# Antibody Fv variants against a bacterial ROK family protein

Target, a bacterial ROK family protein: MPNLGFDIGGTNLRVLRLNDDGSSSALQQQQHPNEPEAIISIVVKLARTLIQETTESITTIGVGCAGHVLPTGVIKSSPNLPNFIDFPLKQILEEEIQTQVLVENDANCSAWAEYQIGAG

Starting Fv, numbered sequentially along each chain: VH: QVQLQESGAGLVKPSETLSLTCGVAGGSISDTDWSWIRQPPGKGLEWIGEIIQSFLTNYNPSLKSRVTISVDTSKSQFSLKLSSVTAADTAVYYCARAIFSESSFGAFGYWGQGTLVTVSS VL: DIQMTQSPSILSASVGDRVTITCRASQSIRYGLAWYQQKPGKAPTLVIYDVSKLHSGVPSRFSGTESGTEFTLTISSLQPDDFATYYCQQSRSFHLTFGQGTKLEIK

This is the structural model for those sequences.
Amino acid sequence: MPNLGFDIGGTNLRVLRLNDDGSSSALQQQQHPNEPEAIISIVVKLARTLIQETTESITTIGVGCAGHVLPTGVIKSSPNLPNFIDFPLKQILEEEIQTQVLVENDANCSAWAEYQIGAG
Amino acid sequence: QVQLQESGAGLVKPSETLSLTCGVAGGSISDTDWSWIRQPPGKGLEWIGEIIQSFLTNYNPSLKSRVTISVDTSKSQFSLKLSSVTAADTAVYYCARAIFSESSFGAFGYWGQGTLVTVSS
Amino acid sequence: DIQMTQSPSILSASVGDRVTITCRASQSIRYGLAWYQQKPGKAPTLVIYDVSKLHSGVPSRFSGTESGTEFTLTISSLQPDDFATYYCQQSRSFHLTFGQGTKLEIK
Repeated sequence: MPNLGFDIGGTNLRVLRLNDDGSSSALQQQQHPNEPEAIISIVVKLARTLIQETTESITTIGVGCAGHVLPTGVIKSSPNLPNFIDFPLKQILEEEIQTQVLVENDANCSAWAEYQIGAG
Repeated sequence: QVQLQESGAGLVKPSETLSLTCGVAGGSISDTDWSWIRQPPGKGLEWIGEIIQSFLTNYNPSLKSRVTISVDTSKSQFSLKLSSVTAADTAVYYCARAIFSESSFGAFGYWGQGTLVTVSS
Repeated sequence: DIQMTQSPSILSASVGDRVTITCRASQSIRYGLAWYQQKPGKAPTLVIYDVSKLHSGVPSRFSGTESGTEFTLTISSLQPDDFATYYCQQSRSFHLTFGQGTKLEIK
């Protein structure tokens, strides 16, 4: 089962495919306009397009975000994404994509590969 | 102000490839979504496809086997190729830029003026 | 595929009239509905997106509403510049589809 990930850095957005063997591959990297509405629009459209294209079920999407990520998936603050203050990133993405979203600090992106492979 | 302009041959022979280019001025081409839309004379609008963030392409299923959309960032252009054309492909062809919105789906805020392409022997 | 069916196909009206154009989606499209105006020989222009949001520069006499899968464009007091063909468009599916159009013409 392929797993889809997004890494929202201060200037770049990366799209990741997580493989069953714990490895990952970057599908795309691009700059983003550092505006929450535009970043959300980009992530949602890419996620829904990729979900539609795959024959495999994607039941969870991983999102790494630069900054202080609360366990609830809210971005408390991000020095490199200054408009992300108390921002309900997980809730917004789940509502728009209609798929479970796990939000982590972007330094924790490798943990998604271990979570997807190992027992929960 | 973003400006779009279609260019290409206005007459194409049946079975050949229709090829159009959209020049983009006044904005970045690589950070947005670009579409081609067509309108047969006297008829409605048909979405052909899009290139998303210079990355993914998404095509109208009825045209998918014949359509290629690509971007040339160095020239600020994106293009349409439609292969194996017939008289049914005669239409005004528009390029368009999507706007960002809460729905994350394409509403087209900027359009080129359109170019008529006639498929005739 | 999501089909968009507009009614009426042709609407005759006079300056000052309140007019409505209806678009029905074959399934739920949530916020993913836009309205375009097109005059003969010109490209379409965006009027409304996300069901009810006016695009920049569009007069406030235009409004959009929804009820279930039925969407309505209203022009509260028709002006000479408003005679045109109107299209709805859904963007919920990745196969973007338009309604067949409504020609609004002078009575």

All structures and effects on binding described here are computed predictions, not measurements.

Trial 1. Heavy-chain L56V shortens a leucine resting on target T49 and L50, and heavy-chain F105H replaces a ring lying against target R48. The pair is predicted to weaken binding greatly and is dropped. The variant cannot be placed reliably on the target. Lost hydrophobic contact is a plausible cause, at either position.

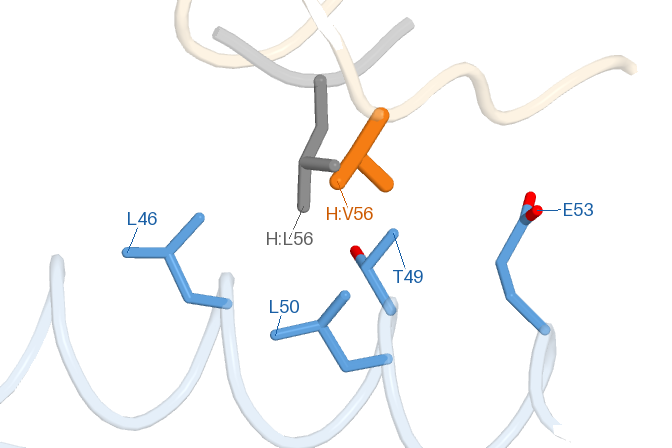
Heavy-chain L56V near target L46, T49, L50 and E53, with the old side chain gray, the new one orange and target residues blue. In every panel, a dashed line is a polar contact in that particular model; the text goes by what most predictions agree on, which may be fewer bonds.

Trial 2. Heavy-chain Q53A removes a side chain hydrogen-bonded to target Q30, while light-chain R30Y replaces an arginine that grazes target E95 and E96. Expected affinity falls far below that of the start, and neither change is kept. No dependable complex emerges, perhaps because the variant gives up both a polar contact and a charge facing an acidic patch.

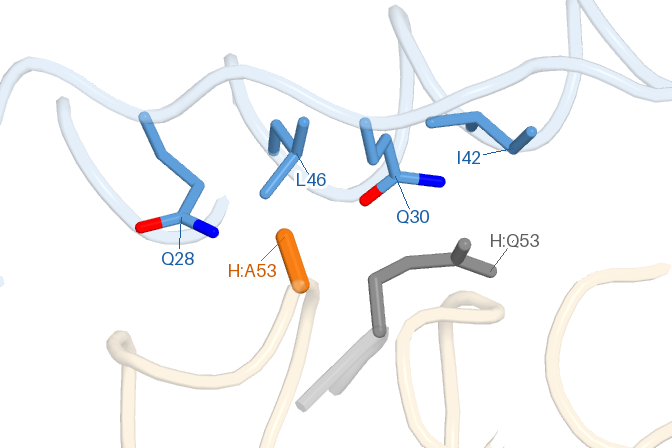
Heavy-chain Q53A with target Q28, Q30, I42 and L46.

Trial 3. Light-chain R30K keeps the positive charge near target E95 and E96, and light-chain F94R replaces a ring packed against target R48 and Q52. Binding is predicted to be much weaker, so the start remains the best design so far. The new contacts are uncertain, but an arginine beside target R48 would probably be repelled.

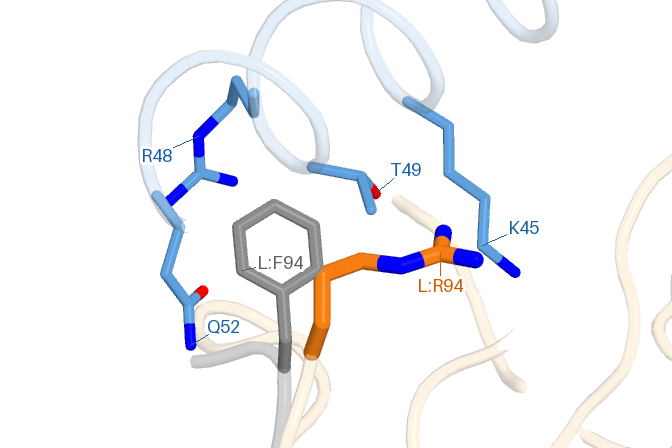
Light-chain F94R, laid onto the earlier design's pose, with target K45, R48, T49 and Q52.

Trial 4. Heavy-chain F55W enlarges a ring on target L27, Q28 and L46, and heavy-chain E102Y replaces a glutamate that just reaches target E96. Together they are expected to enhance affinity, and both are carried forward. The tryptophan adds target V15 and L50 to the old contacts, while the tyrosine lies against target E37, I40 and I92. Both probably bury more nonpolar surface, and removing the glutamate may ease repulsion, though their shares cannot be separated.

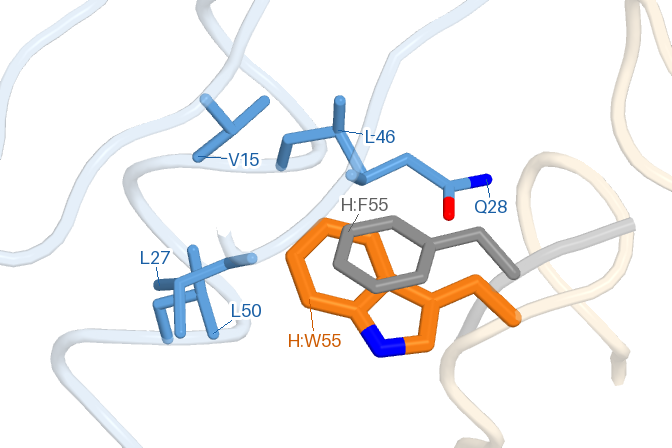
Heavy-chain F55W with target V15, L27, Q28, L46 and L50.

Trial 5. Heavy-chain W55S and L56Q put polar residues where the tryptophan covers target V15, L27, Q28, L46 and L50 and the leucine meets target L46, T49 and L50. The prediction is a large loss of affinity against the best design so far, and the changes are discarded. No trustworthy pose results. Serine and glutamine are presumably poor partners for this leucine-rich surface.

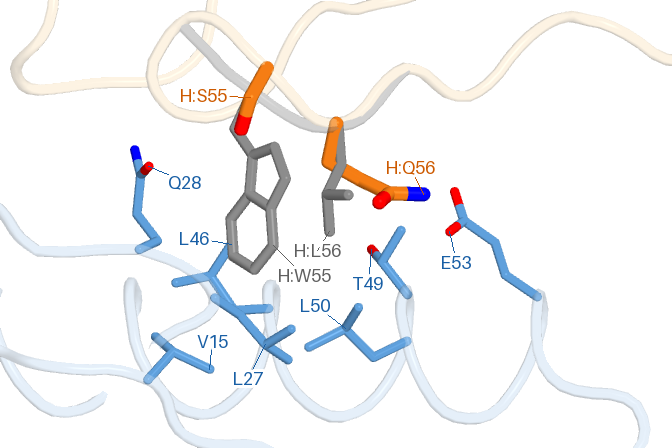
Heavy-chain W55S and L56Q, laid onto the earlier design's pose, with target V15, L27, L46, T49 and L50.

Trial 6. Heavy-chain I99L alters a residue with no lasting target contact, and heavy-chain Y102Q removes the ring from target E37, I40 and I92. This is expected to reduce affinity, so neither stays. The leucine also makes no steady contact, the glutamine only brushes target E37 and E96, and heavy-chain F105 loses its packing against target R48. The missing ring is the likelier cause.

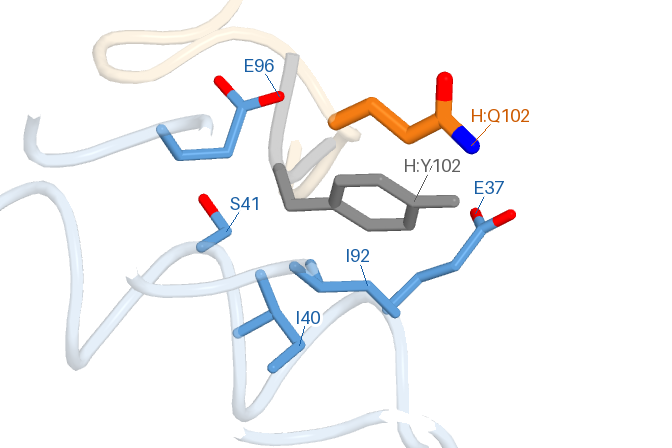
Heavy-chain Y102Q with target E37, I40, S41, I92 and E96.

Trial 7. Heavy-chain Q53L replaces a glutamine that hydrogen-bonds to target Q30 and touches I42 and L46. Heavy-chain F100Y adds a hydroxyl to the ring on target A38, S41 and I42. Predicted binding is about the same, and the pair is not adopted. The leucine touches target Q30 and I42, with a backbone hydrogen bond to Q30, and the tyrosine covers target E37, A38 and S41. Contacts gained and lost seem to balance.

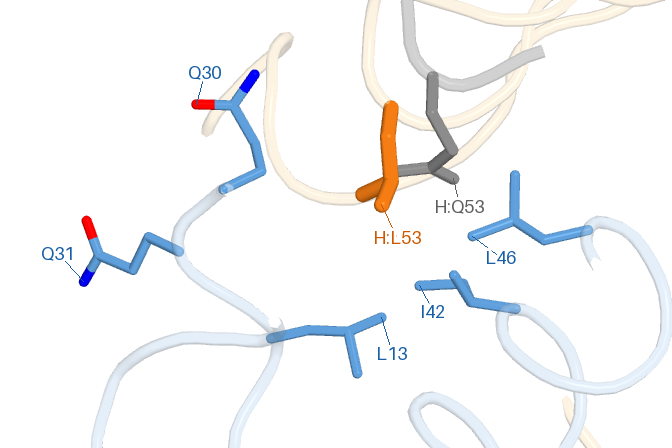
Heavy-chain Q53L with target L13, Q30, Q31, I42 and L46.

Trial 8. Heavy-chain I52V trims a side chain on target K45 and T49, and heavy-chain Y102F takes the hydroxyl off the ring on target E37, I40 and I92. Affinity is expected to hold level, so the best design so far stands. The valine retains target K45, and the phenylalanine retains target E37 and I40. This suggests that the ring matters more than its hydroxyl.

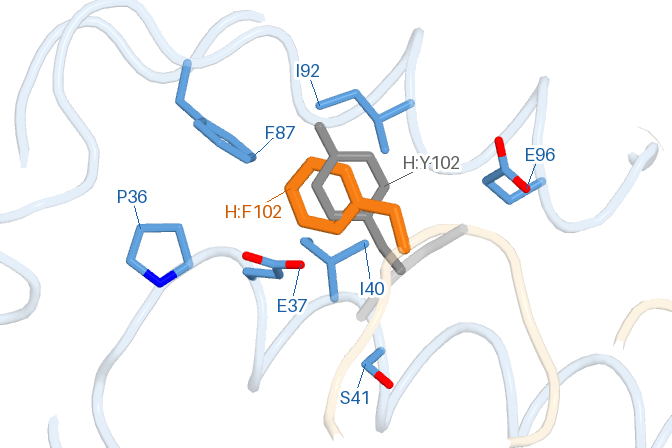
Heavy-chain Y102F with target P36, E37, I40, F87 and I92.

Trial 9. Heavy-chain S103Y enlarges a residue at the edge of target E96, and light-chain F94L replaces the ring on target R48, T49 and Q52. The combination is predicted to strengthen binding and becomes the best design so far. The tyrosine still only skims target E96, and the leucine keeps target R48 and Q52, so the local contacts do not explain the gain. Shifts elsewhere may contribute, as heavy-chain D31 now meets target P33 and heavy-chain N58 meets target T49.

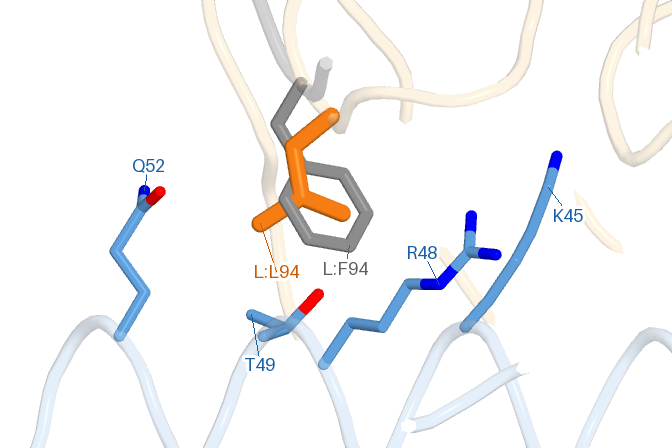
Light-chain F94L with target K45, R48, T49 and Q52.

Trial 10. Heavy-chain D31G deletes a side chain lying along target Q31, H32 and P33, while heavy-chain I52Y adds bulk where isoleucine touches target K45 and L46. A steep drop in affinity is predicted, and both are set aside. The glycine has no stable contact. The tyrosine keeps target L46 and hydrogen-bonds to target Q30, but neither it nor heavy-chain D33 packs against target K45. The ring may crowd this site, and glycine may loosen its loop.

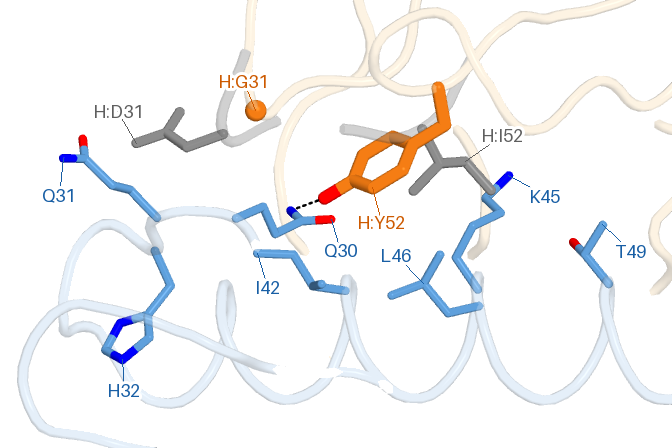
Heavy-chain I52Y and D31G with target Q30, Q31, H32, K45 and L46.

Trial 11. Heavy-chain Y102N replaces the ring now on target P36, E37, I40 and F87. Light-chain R92K replaces an arginine with a salt bridge to target E96 and a backbone hydrogen bond to target R48. The changes are predicted to weaken binding and are not retained. Lysine preserves both interactions, whereas asparagine scarcely reaches target E37 and S41, which points to lost ring packing.

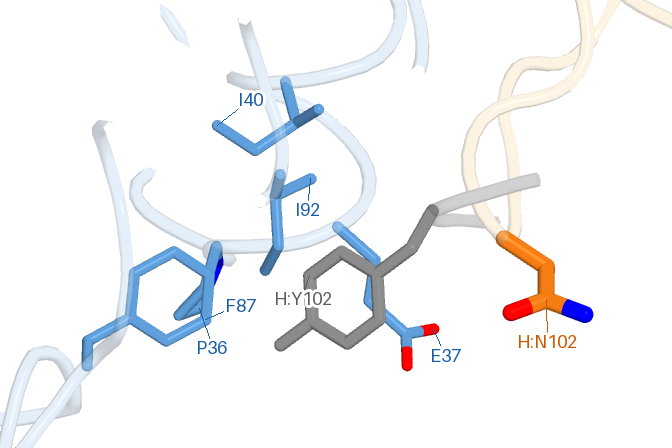
Heavy-chain Y102N with target P36, E37, I40, F87 and I92.

Trial 12. Heavy-chain Y102K puts a flexible, charged residue in place of the ring on target P36, E37, I40 and F87, and light-chain R30Y replaces an arginine paired with target E95. They are expected to reduce affinity sharply, and neither goes forward. The lysine packs only against target E37, and the new tyrosine finds no steady partner. Losing nonpolar contact and a salt bridge together probably accounts for the drop.

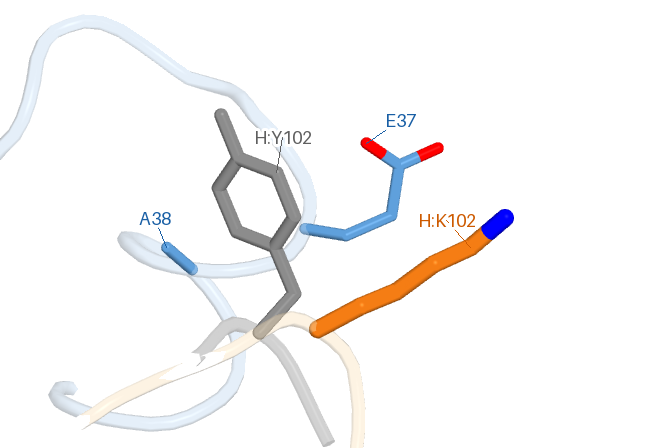
Heavy-chain Y102K, with the old binder laid onto the new pose, beside target E37 and A38.

Trial 13. Heavy-chain S30K lengthens a residue in slight contact with target Q30, and heavy-chain I52D places an acid where isoleucine meets target K45 and L46. Modelled binding is far weaker, and the pair is dropped. With no reliable pose, the cause is uncertain. Burying a carboxylate beside heavy-chain D33 and E50 may cost more than the target lysine can repay.

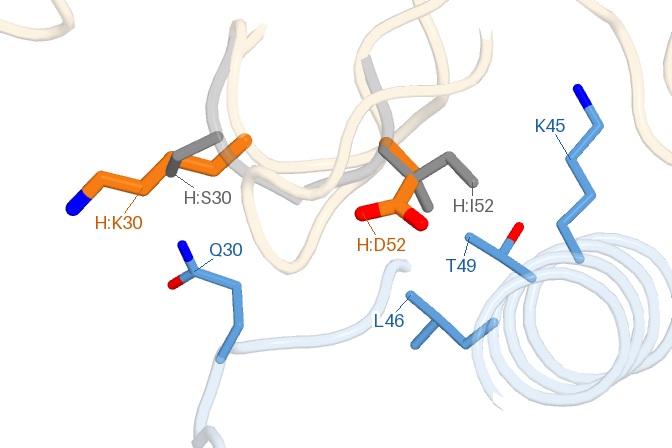
Heavy-chain I52D and S30K, laid onto the earlier design's pose, with target Q30, K45, L46 and T49.

Trial 14. Heavy-chain F100Y modifies the ring on target E37 and A38, and light-chain L94V shortens the leucine on target R48 and Q52. Expected affinity is essentially unchanged, leaving the best design so far in place. Both new residues keep the same partners, so these positions appear to tolerate conservative changes.

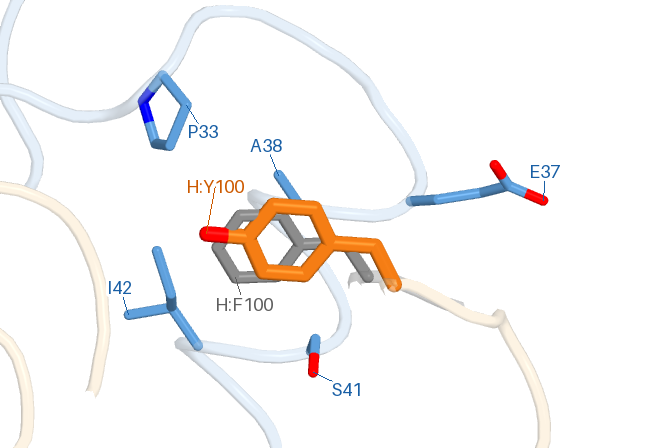
Heavy-chain F100Y with target P33, E37, A38, S41 and I42.

Trial 15. Heavy-chain S101H enlarges a serine that lightly touches target E37 and S41, and heavy-chain Y102I sets a branched side chain in place of the ring on target P36, E37, I40 and F87. Weaker binding is predicted, so both are left behind. The histidine makes a backbone hydrogen bond to target S41, but the isoleucine holds only target I40. Hydrophobicity alone apparently cannot match the reach of a flat ring.

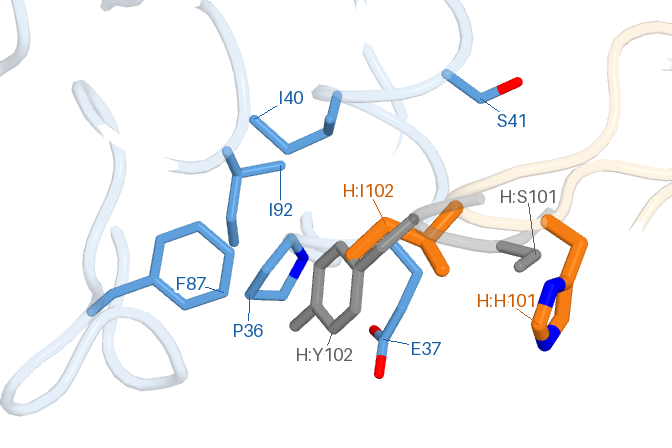
Heavy-chain Y102I and S101H with target P36, E37, I40, S41 and F87.

Trial 16. Heavy-chain S101A removes a hydroxyl close to target E37 and S41. Heavy-chain F105P replaces a residue that contacts target I40, S41, V44, K45, R48 and E96 and has a backbone hydrogen bond to K45. The pair is expected to enhance affinity and is carried forward. The alanine forms a backbone hydrogen bond to target S41, while the proline touches just target S41 and K45. That smaller footprint does not explain the gain. Proline may stiffen the loop in a useful shape, but neither change is tested alone.

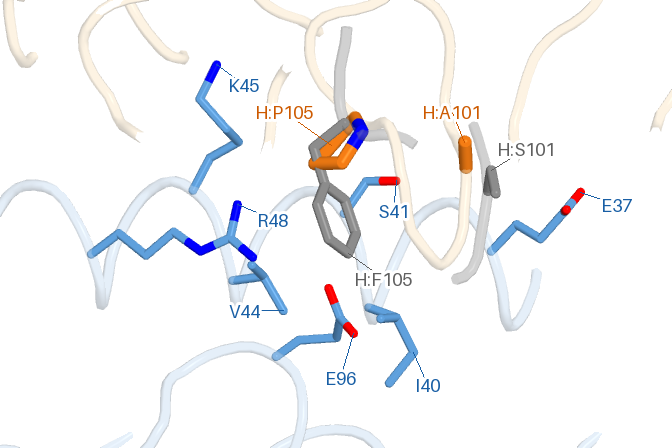
Heavy-chain F105P and S101A with target E37, S41, V44, K45 and R48.

Trial 17. Heavy-chain D33N neutralizes an aspartate salt-bridged to target K45, and heavy-chain G106L adds a side chain where glycine grazes the same lysine. These changes are predicted to weaken binding severely and are not kept. Both new residues make only marginal contact with target K45, and heavy-chain Y102 loses target P36 and I40. The broken salt bridge is a likely cause, though the leucine may also displace its loop.

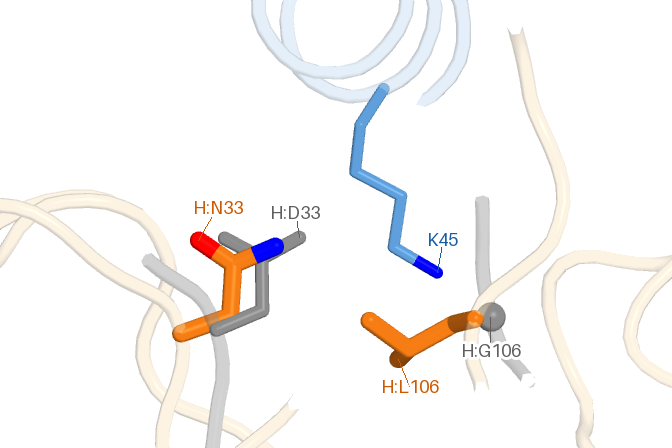
Heavy-chain D33N and G106L with target K45.

The best design overall comes from trial 16 and is predicted to bind far more strongly than the start, with a confidently modelled interface. It carries heavy-chain F55W, S101A, E102Y, S103Y and F105P, plus light-chain F94L.

Final sequence: VH: QVQLQESGAGLVKPSETLSLTCGVAGGSISDTDWSWIRQPPGKGLEWIGEIIQSWLTNYNPSLKSRVTISVDTSKSQFSLKLSSVTAADTAVYYCARAIFAYYSPGAFGYWGQGTLVTVSS VL: DIQMTQSPSILSASVGDRVTITCRASQSIRYGLAWYQQKPGKAPTLVIYDVSKLHSGVPSRFSGTESGTEFTLTISSLQPDDFATYYCQQSRSLHLTFGQGTKLEIK

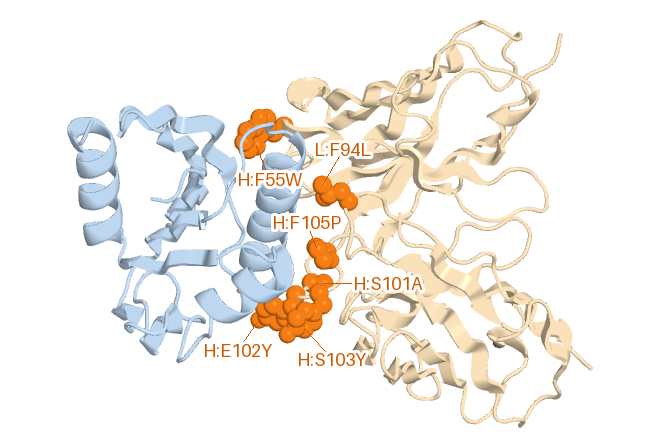
The whole final complex, with the target pale blue, the binder pale orange and side chains that differ from the start as orange spheres.

The predictions favor aromatic rings on two target patches: heavy-chain W55, flanked by L56, over target V15, L27, L46 and L50, and tyrosine or phenylalanine at heavy-chain 102 against target E37 and I40. They also favor matched charges, with heavy-chain D33 and E50 at target K45, and light-chain R30 and R92 at target E95 and E96. Medium-sized aliphatic residues suit heavy-chain 52 and light-chain 94. On the heavy chain, position 53 accepts glutamine or leucine, position 100 accepts phenylalanine or tyrosine, and A101 with P105 is favored as a pair.

Because changes come in pairs, what to avoid is inferred: polar residues at heavy-chain 55 and 56, non-aromatic ones at heavy-chain 102, a bulky or acidic one at heavy-chain 52, arginine at light-chain 94, and loss of charge at heavy-chain 33 or light-chain 30.